The starting design is an antibody Fv modelled against bacterial thioredoxin. Its heavy-chain loops lie across two short helices and an acidic loop of the target, with the light-chain loops alongside.

Target: MVITCPSCQAKNAVEAGKLDKEPVCGKCQAKLPMPDAPVELGDSDFDKIVKESKLPVLVDFWAPWCGPCRMMSPILENMAKKYAGKLLVAKLNTDDNPQTPASFGIRGIPTMILFRGGQEASRQVGAVPEAMLEKMVGVA

Starting design: VH: QVQLVQSGAEVKKPGASVKVSCKASGYSSSVNQINWVRQAPGQGLEWIGWIRLILLRIKYNEKFKGRVTMTRDTSISTAYMELSRLRSDDTAVYYCATTLYEKKRLFFYWGQGTLVTVSS VL: DIQMTQSPSSLSASVGDRVTITCKASQNILRRLAWFQQKPGKAPKALIYSADKLASGVPSRFSGSGSGTDFTLTISSLQPEDFATYYCQQLGFSPTTFGQGTKLEIK

Folding the sequences together gives this model.
Amino acid sequence: MVITCPSCQAKNAVEAGKLDKEPVCGKCQAKLPMPDAPVELGDSDFDKIVKESKLPVLVDFWAPWCGPCRMMSPILENMAKKYAGKLLVAKLNTDDNPQTPASFGIRGIPTMILFRGGQEASRQVGAVPEAMLEKMVGVA
Amino acid sequence: QVQLVQSGAEVKKPGASVKVSCKASGYSSSVNQINWVRQAPGQGLEWIGWIRLILLRIKYNEKFKGRVTMTRDTSISTAYMELSRLRSDDTAVYYCATTLYEKKRLFFYWGQGTLVTVSS
Amino acid sequence: DIQMTQSPSSLSASVGDRVTITCKASQNILRRLAWFQQKPGKAPKALIYSADKLASGVPSRFSGSGSGTDFTLTISSLQPEDFATYYCQQLGFSPTTFGQGTKLEIK
Repeated sequence: MVITCPSCQAKNAVEAGKLDKEPVCGKCQAKLPMPDAPVELGDSDFDKIVKESKLPVLVDFWAPWCGPCRMMSPILENMAKKYAGKLLVAKLNTDDNPQTPASFGIRGIPTMILFRGGQEASRQVGAVPEAMLEKMVGVA
Repeated sequence: QVQLVQSGAEVKKPGASVKVSCKASGYSSSVNQINWVRQAPGQGLEWIGWIRLILLRIKYNEKFKGRVTMTRDTSISTAYMELSRLRSDDTAVYYCATTLYEKKRLFFYWGQGTLVTVSS
Repeated sequence: DIQMTQSPSSLSASVGDRVTITCKASQNILRRLAWFQQKPGKAPKALIYSADKLASGVPSRFSGSGSGTDFTLTISSLQPEDFATYYCQQLGFSPTTFGQGTKLEIK
């Protein structure tokens, strides 16, 4: 994944498995921030990111035409910021990335899936309040 | 650019098995899921199954369950499909295929096909 | 499994004609549909993905539309090189499934 250094604006490629190791900018050595917004995943990088992450990964499967998916967007933004360093929040656009949703049997959207150590731990189908999602991931 | 290169044509007798390989090259580290599809002469496309290469998951078409086995070797970016107890109606071109999402576009890659002929 | 049914199974048309091929899914597949062109002896080539997005390198005379269960491939002005068989594929649900094909013959 790519993290922009807040001090020098250099783009840094950081392995998902090293997010918990307090990575530093390769150019200026400043500490890089943990992701505090949902990261975008696709069919080409999903399994790698989910497999490599030391943090739990909450993935929102969504599409632009989906009204209830839009309801989840601010919730996921807030959770990504609130739990930065404890939870990796991600989104996957199912219109552009059909293989991953198919492989996980996603029949409707939004669907949020929690991954731990590369394995599906739980899933929530349909839009829900933040508190329910927090209980599912075990962060509240 | 990704290329999918398949093993060569095979001629088999009824009751035998065939194992077709599909090697990804180019940006092969981005290839994560291989679909296997066959096409009998003059017929449409028939999905056999898929295998995910990084987090191993496999799905078979129920029509082939019990006769098909999919495996992978991630060290050489290669997927395999083995079909056992061959019958004459298994004569077909066997394709591997994948998709990649890059720069907000979906790209489709198909292998060149492997003709498997089953005859007495 | 989701059955994909194409119509018509074959058709003949002249250069310059507008051609429409339809694909029906037995269940709602959202917009998770691709169209492929296949010429004899060749692997399929993607034309359209996500129901209406043009694949790279595909002429703009090809377009797709639809969502849910009903989808359409349109060729706005048929060219001689468009002689082929066309398939739809749903990509959103496992197992992925193909339509039975539509053979397009040029008069």

Numbering is sequential along each chain. Heavy-chain R52 forms a salt bridge with target D47, heavy-chain Y101 rests on target D96 and N97, and the light chain reaches target W65 and R107. Every structure and outcome here is computed, and none is measured. Each variant is built on the template, the best design so far, and compared with it.

Q: The variant with heavy-chain N32->R, W50->Q and Y101->L is predicted to bind about as well as the template. True or false?

A: False; predicted binding is worse. In the template, heavy-chain N32 hydrogen-bonds to target D47, W50 lies against target S103, and Y101 hydrogen-bonds to target D96. Losing two aromatic rings may cost packing, but the variant has no reliable pose to check.

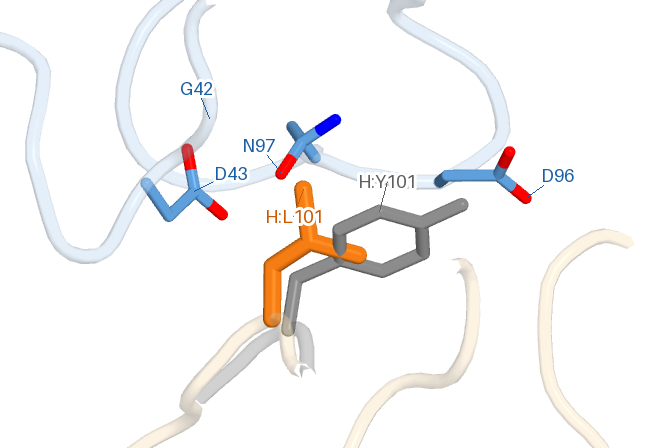
Heavy-chain Y101->L is overlaid on the template's pose near target D43, D96 and N97, with the old side chain gray, the new one orange and target residues blue. Each close-up shows one of several predicted models, with close polar atoms joined by dashes; only those that persist from model to model count as bonds in the text.

Q: With heavy-chain R57->P, would the modelled binder hold on more firmly?

A: No, less firmly in the prediction, and its placement becomes uncertain. The arginine hydrogen-bonds to the backbone of target S103 and leans on F104. Proline cannot donate that bond and may also distort CDR-H2.

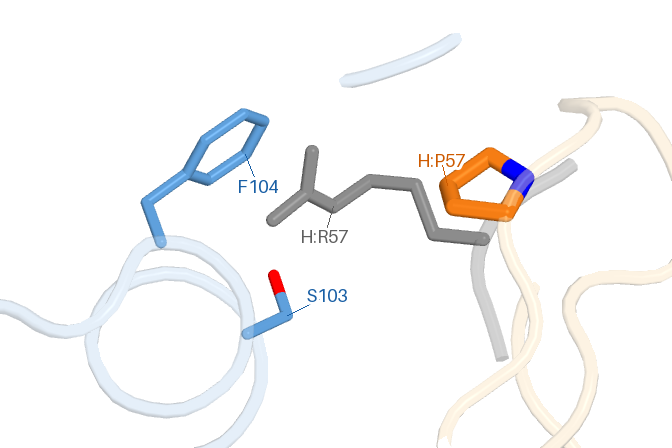
Heavy-chain R57->P is overlaid on the template's pose beside target S103 and F104.

Q: Do heavy-chain S30->N, R52->L and R57->Y favor or disfavor the complex?

A: They are predicted to disfavor it, leaving no dependable pose. Heavy-chain S30 only grazes target S44, whereas both arginines hydrogen-bond to target S103. Leucine cannot keep the salt bridge to target D47, a plausible but unisolated cause.

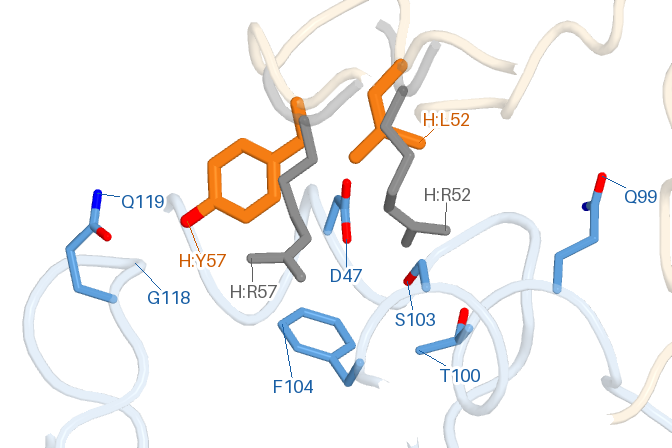
Heavy-chain R52->L and R57->Y are overlaid on the template's pose near target D47, S103 and F104.

Q: Where does the variant with heavy-chain L55->H and T99->L and light-chain S50->W stand?

A: Behind the template in predicted binding. Heavy-chain L55 nestles against target D47, K51 and G118, while heavy-chain T99 and light-chain S50 hydrogen-bond to target Q99 and D95 respectively. The larger replacements may fit poorly, though no trustworthy pose emerges to show it.

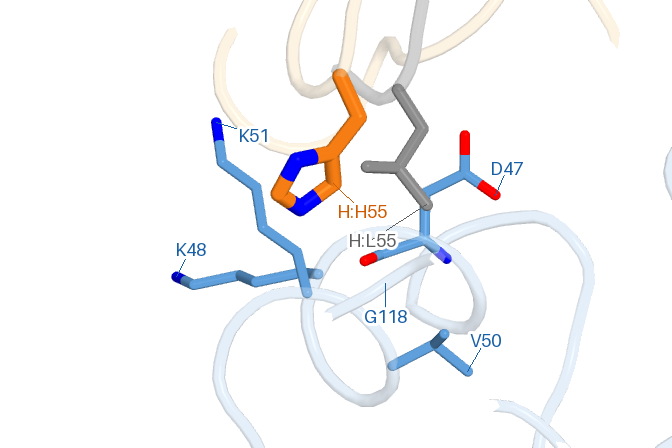
Heavy-chain L55->H is overlaid on the template's pose among target D47, K51 and G118.

Q: Does the variant with heavy-chain N32->Y and light-chain K53->E bind more tightly?

A: No; predicted binding is weaker, and the pose is unresolved. Tyrosine puts a bulky ring where asparagine bonds to target D47. Glutamate replaces the lysine paired with target D96, probably turning attraction into repulsion.

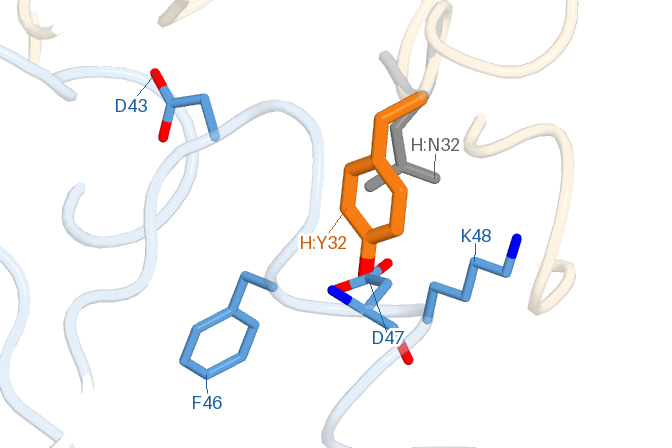
Heavy-chain N32->Y is overlaid on the template's pose near target D43 and D47.

Q: If we introduce light-chain R32->F and F93->Y, should we expect improvement?

A: Yes, a large one is predicted, and this variant becomes the template. Light-chain F32 packs against target T94 where arginine made a hydrogen bond, and Y93 keeps the contact with target R107. Heavy-chain Q33 and R52 gain contacts along the target's S103 helix, although the light-chain K53 salt bridge and the heavy-chain N32 bond to target D47 disappear. The whole Fv may be seating differently.

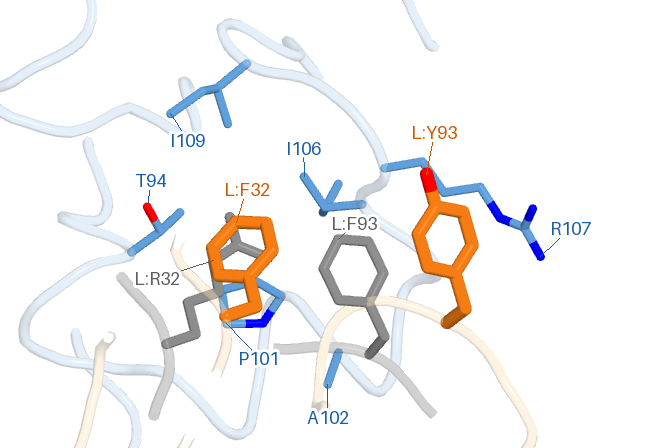
Light-chain R32->F and F93->Y appear with target T94 and R107.

Q: Heavy-chain I54->S with light-chain Y93->F leaves predicted binding about equal. True or false?

A: True, and the template stays. Serine still touches target D47 and trades packing on K51 for a backbone hydrogen bond. Either light-chain ring rests on target R107, so the tyrosine hydroxyl looks dispensable.

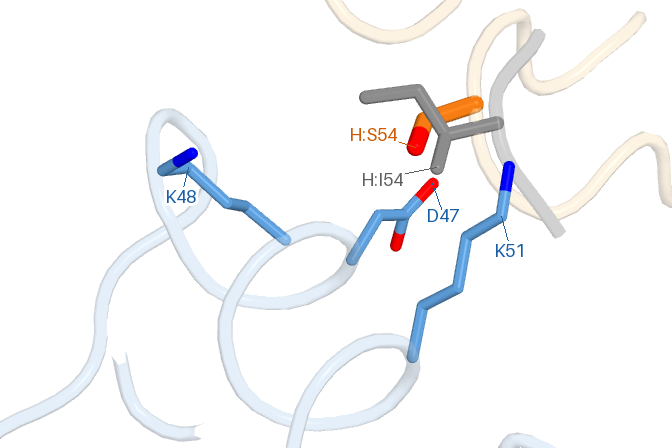
Heavy-chain I54->S appears with target D47, K48 and K51.

Q: Would heavy-chain R52->S and light-chain S50->R give a firmer hold?

A: No, the predicted hold is far weaker, with no credible pose. Heavy-chain R52 ties target D47 to T100, S103 and F104, a span serine cannot cover. Arginine may also crowd the spot where light-chain S50 bonds to the backbone of target D95.

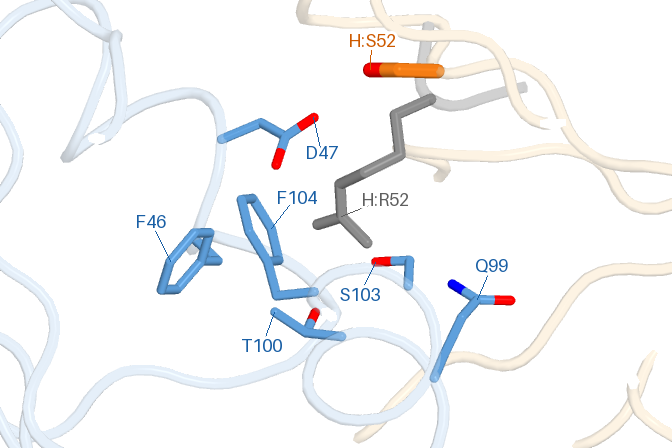
Heavy-chain R52->S is overlaid on the template's pose near target D47, T100, S103 and F104.

Q: Is the complex favored or disfavored by heavy-chain T98->S with light-chain R31->F and L91->V?

A: Strongly disfavored, by prediction. Heavy-chain 98 loses its hydrogen bond to target Q99, though its neighbor gains one. Light-chain F31 touches target W65 and now T94, but light-chain L30 leaves W65, and V91 stays as marginal as the leucine. These modest shifts do not explain so large a drop.

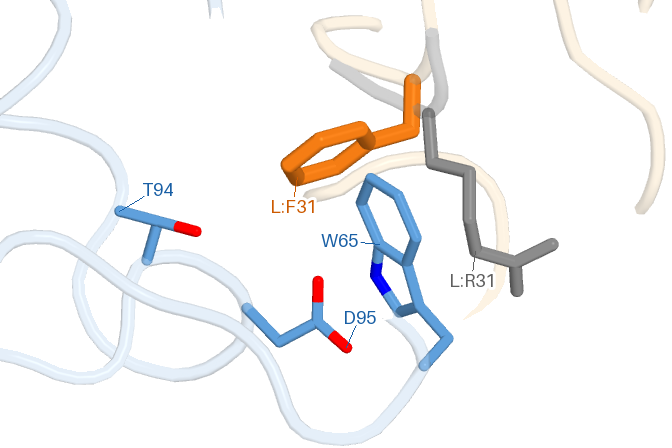
Light-chain R31->F appears with target W65, T94 and D95.

Q: How does the variant with heavy-chain N32->S and Q33->N and light-chain Y93->F compare?

A: Level with the template in predicted binding, so it is not kept. The hydrogen bond from heavy-chain 32 moves from the backbone of target S44 to that of D43. Heavy-chain N33 loses the bond to target S103 but still meets Q99, and light-chain F93 still covers target R107. Shorter polar residues seem tolerable here.

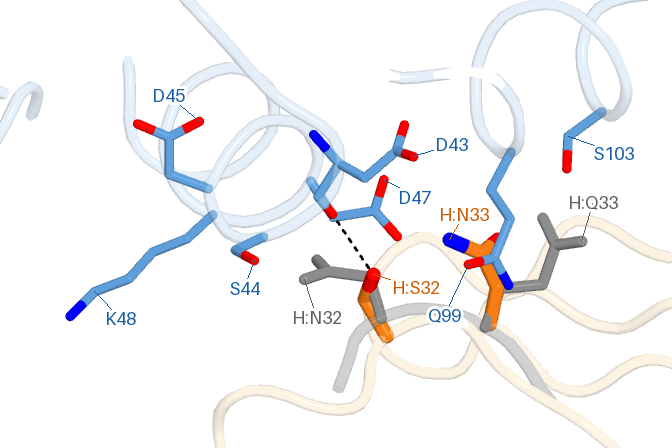
Heavy-chain N32->S and Q33->N appear with target D43, S44, Q99 and S103.

Q: Do heavy-chain R57->D, T99->N and Y101->F tighten binding?

A: No; it is predicted to weaken. Heavy-chain N99 adds contacts with target Q99, but D57 leaves target F104, and F101 lacks the hydroxyl that bonded to target D96. Those losses may outweigh the gain.

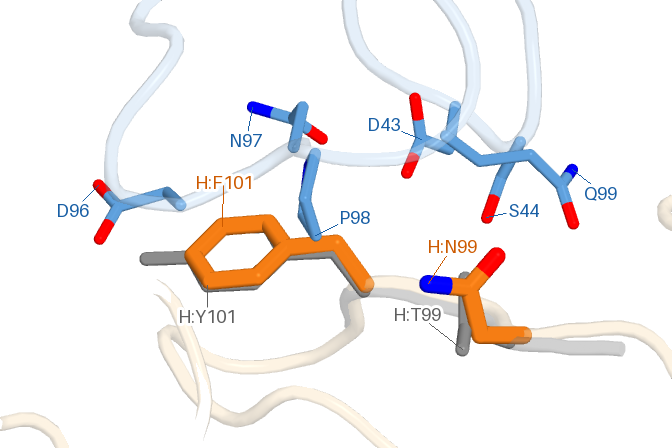
Heavy-chain T99->N and Y101->F appear with target D96, N97 and Q99.

Q: Should we expect heavy-chain L106->Q to improve the binder?

A: Yes, improvement is predicted, and the edit joins the template. Glutamine keeps leucine's packing on target P98 and adds a hydrogen bond to the backbone of D95. Some contacts elsewhere lapse, but an amide on a flexible stem appears to suit this polar loop.

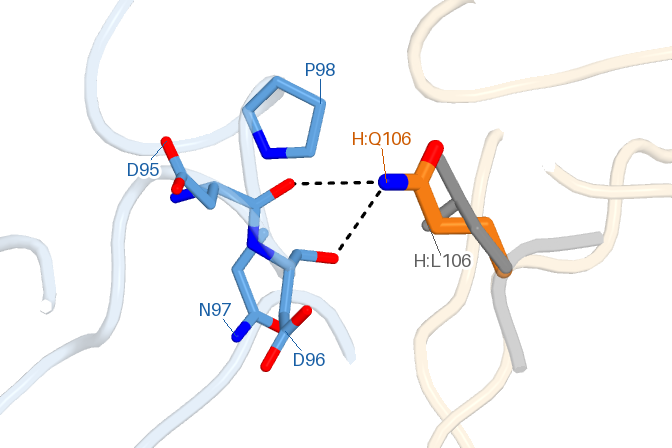
Heavy-chain L106->Q appears with target D95 and P98.

Q: Heavy-chain N32->S, Q33->N and I54->G leave predicted binding about equal. True or false?

A: False; it is predicted to be far worse. All three positions nearly lose touch with the target, giving up bonds to its S44, F46, D47 and S103 and packing on K51. The first two edits were tolerated earlier, so suspicion falls on glycine, which may loosen the loop, although the background also differs.

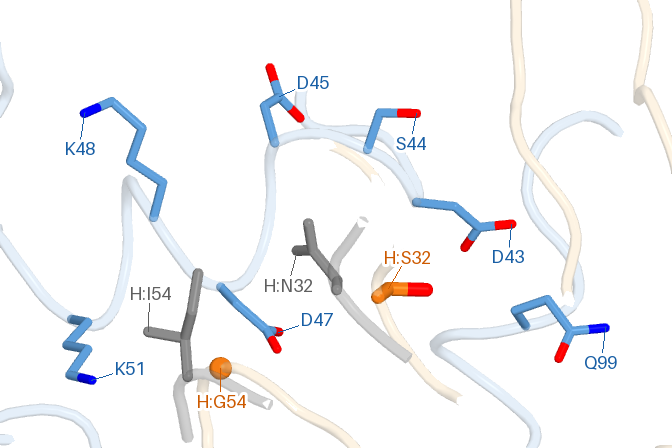
Heavy-chain N32->S and I54->G appear with target S44, D47 and K51.

Q: Would heavy-chain Y101->R strengthen the hold?

A: No, the predicted hold is much weaker, and the Fv finds no convincing position. The tyrosine packs against target D96 and N97 and hydrogen-bonds to D96. Arginine's charge seems suited to that aspartate, yet on this template it does not make up for the tyrosine.

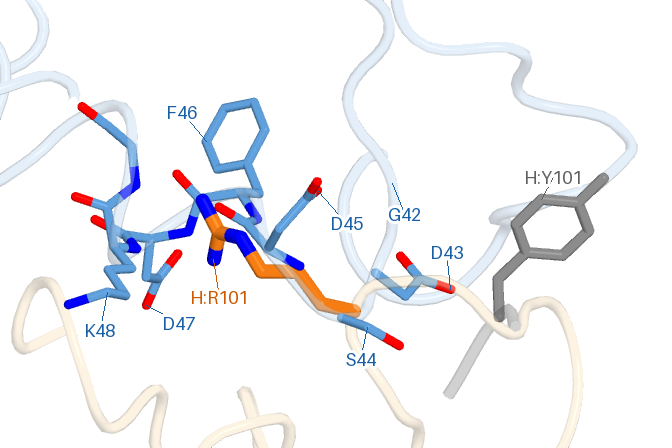
Heavy-chain Y101->R is overlaid on the template's pose near target D43, S44 and D47.

Q: Do heavy-chain Q33->L and Y101->R with light-chain S94->Q favor or disfavor the complex?

A: They favor it in the prediction, and all three enter the template. Heavy-chain R101 now forms a salt bridge with target D96 and bonds to its backbone. Heavy-chain L33 keeps the packing on target Q99 without the bond to S103. Light-chain Q94 bonds to the backbone of target A102, which serine only brushed, and heavy-chain R57 gains a salt bridge to target E120. Since the arginine edit alone does badly, one or both companions presumably help it settle.

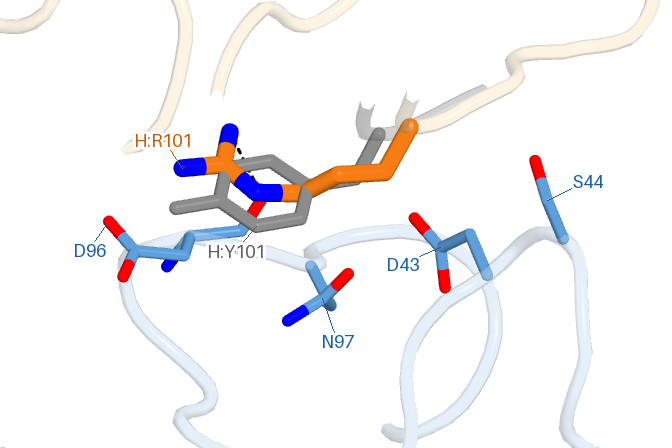
Heavy-chain Y101->R appears with target S44, D96 and N97.

Q: Where do heavy-chain L53->P and T99->L leave the binder?

A: Level in predicted binding, and the template is unchanged. Heavy-chain L53 has only a faint contact with target D47 to lose. Leucine at heavy-chain 99 keeps both the packing and the backbone bond to target Q99, which needs no side-chain hydroxyl.

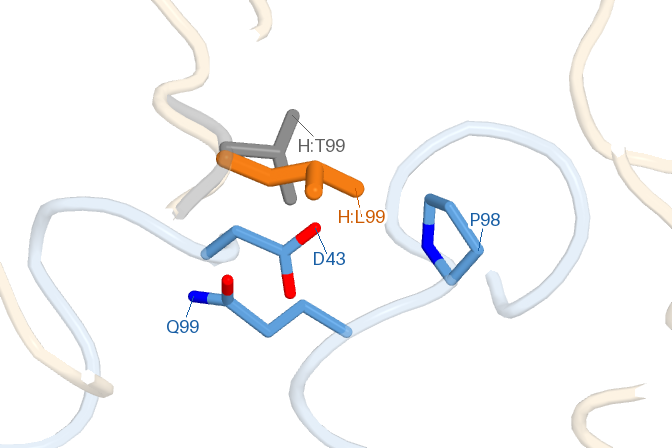
Heavy-chain T99->L appears with target P98 and Q99.

Q: Does the variant with heavy-chain I54->G and R101->Y bind more tightly?

A: No; predicted binding is far weaker. Glycine gains a backbone bond to target D47 but loses the packing on D47 and K51. Tyrosine restores contact with target N97 but surrenders the D96 salt bridge, and the bridge to target E120 also goes. Either edit could be responsible, though this glycine again accompanies a large decline.

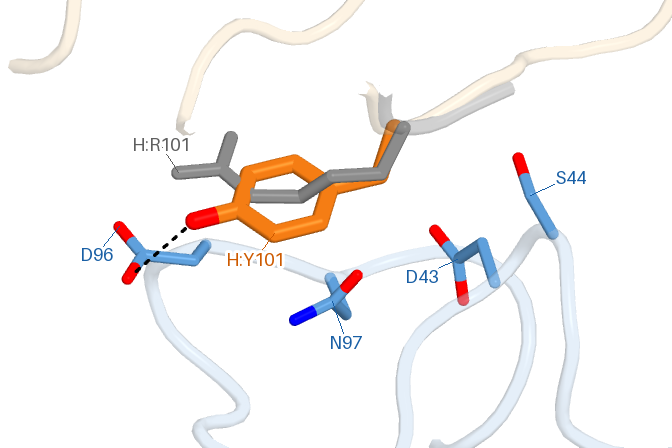
Heavy-chain R101->Y appears with target S44, D96 and N97.

The best design carries heavy-chain Q33->L, Y101->R and L106->Q with light-chain R32->F, F93->Y and S94->Q. It is predicted to bind far better than the start, with a confidently modelled interface.

Final design: VH: QVQLVQSGAEVKKPGASVKVSCKASGYSSSVNLINWVRQAPGQGLEWIGWIRLILLRIKYNEKFKGRVTMTRDTSISTAYMELSRLRSDDTAVYYCATTLREKKRQFFYWGQGTLVTVSS VL: DIQMTQSPSSLSASVGDRVTITCKASQNILRFLAWFQQKPGKAPKALIYSADKLASGVPSRFSGSGSGTDFTLTISSLQPEDFATYYCQQLGYQPTTFGQGTKLEIK

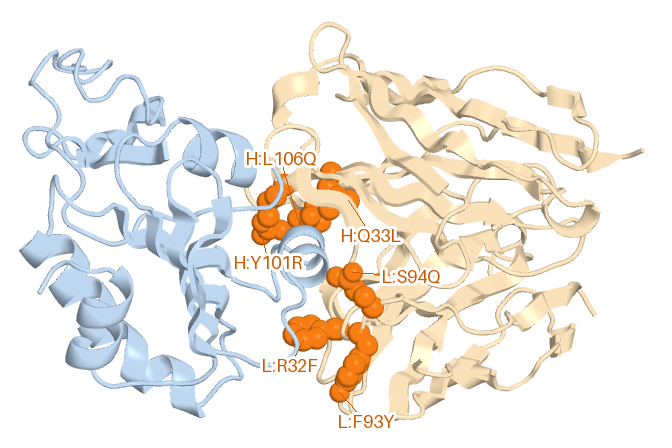
The whole final complex shows the target in pale blue, the binder in pale orange and the changed side chains as orange spheres.

The predictions favor arginine at heavy-chain 52, bridging target D47 and S103, and at heavy-chain 57, against target F104 and near E120. Beside them, heavy-chain I54 and L55 supply nonpolar packing on target D47 and K51, while a small polar residue at heavy-chain 32 bonds to the target backbone.

The target's D95 to Q99 stretch suits side chains that both pack and hydrogen-bond. Glutamine serves at heavy-chain 106, finally touching target P98 and D43. Arginine at heavy-chain 101 pairs with target D96, but is favored only alongside heavy-chain L33 and light-chain Q94. On the light chain, the predictions favor a ring at 93 against target R107 and probably phenylalanine at 32, although its direct contacts do not persist.

They argue against proline at heavy-chain 57. Less certainly, because these edits come in groups, they also discourage short replacements for heavy-chain R52, glycine at heavy-chain 54, bulky residues at heavy-chain 32 or light-chain 50, and negative charge facing the target's acidic patches.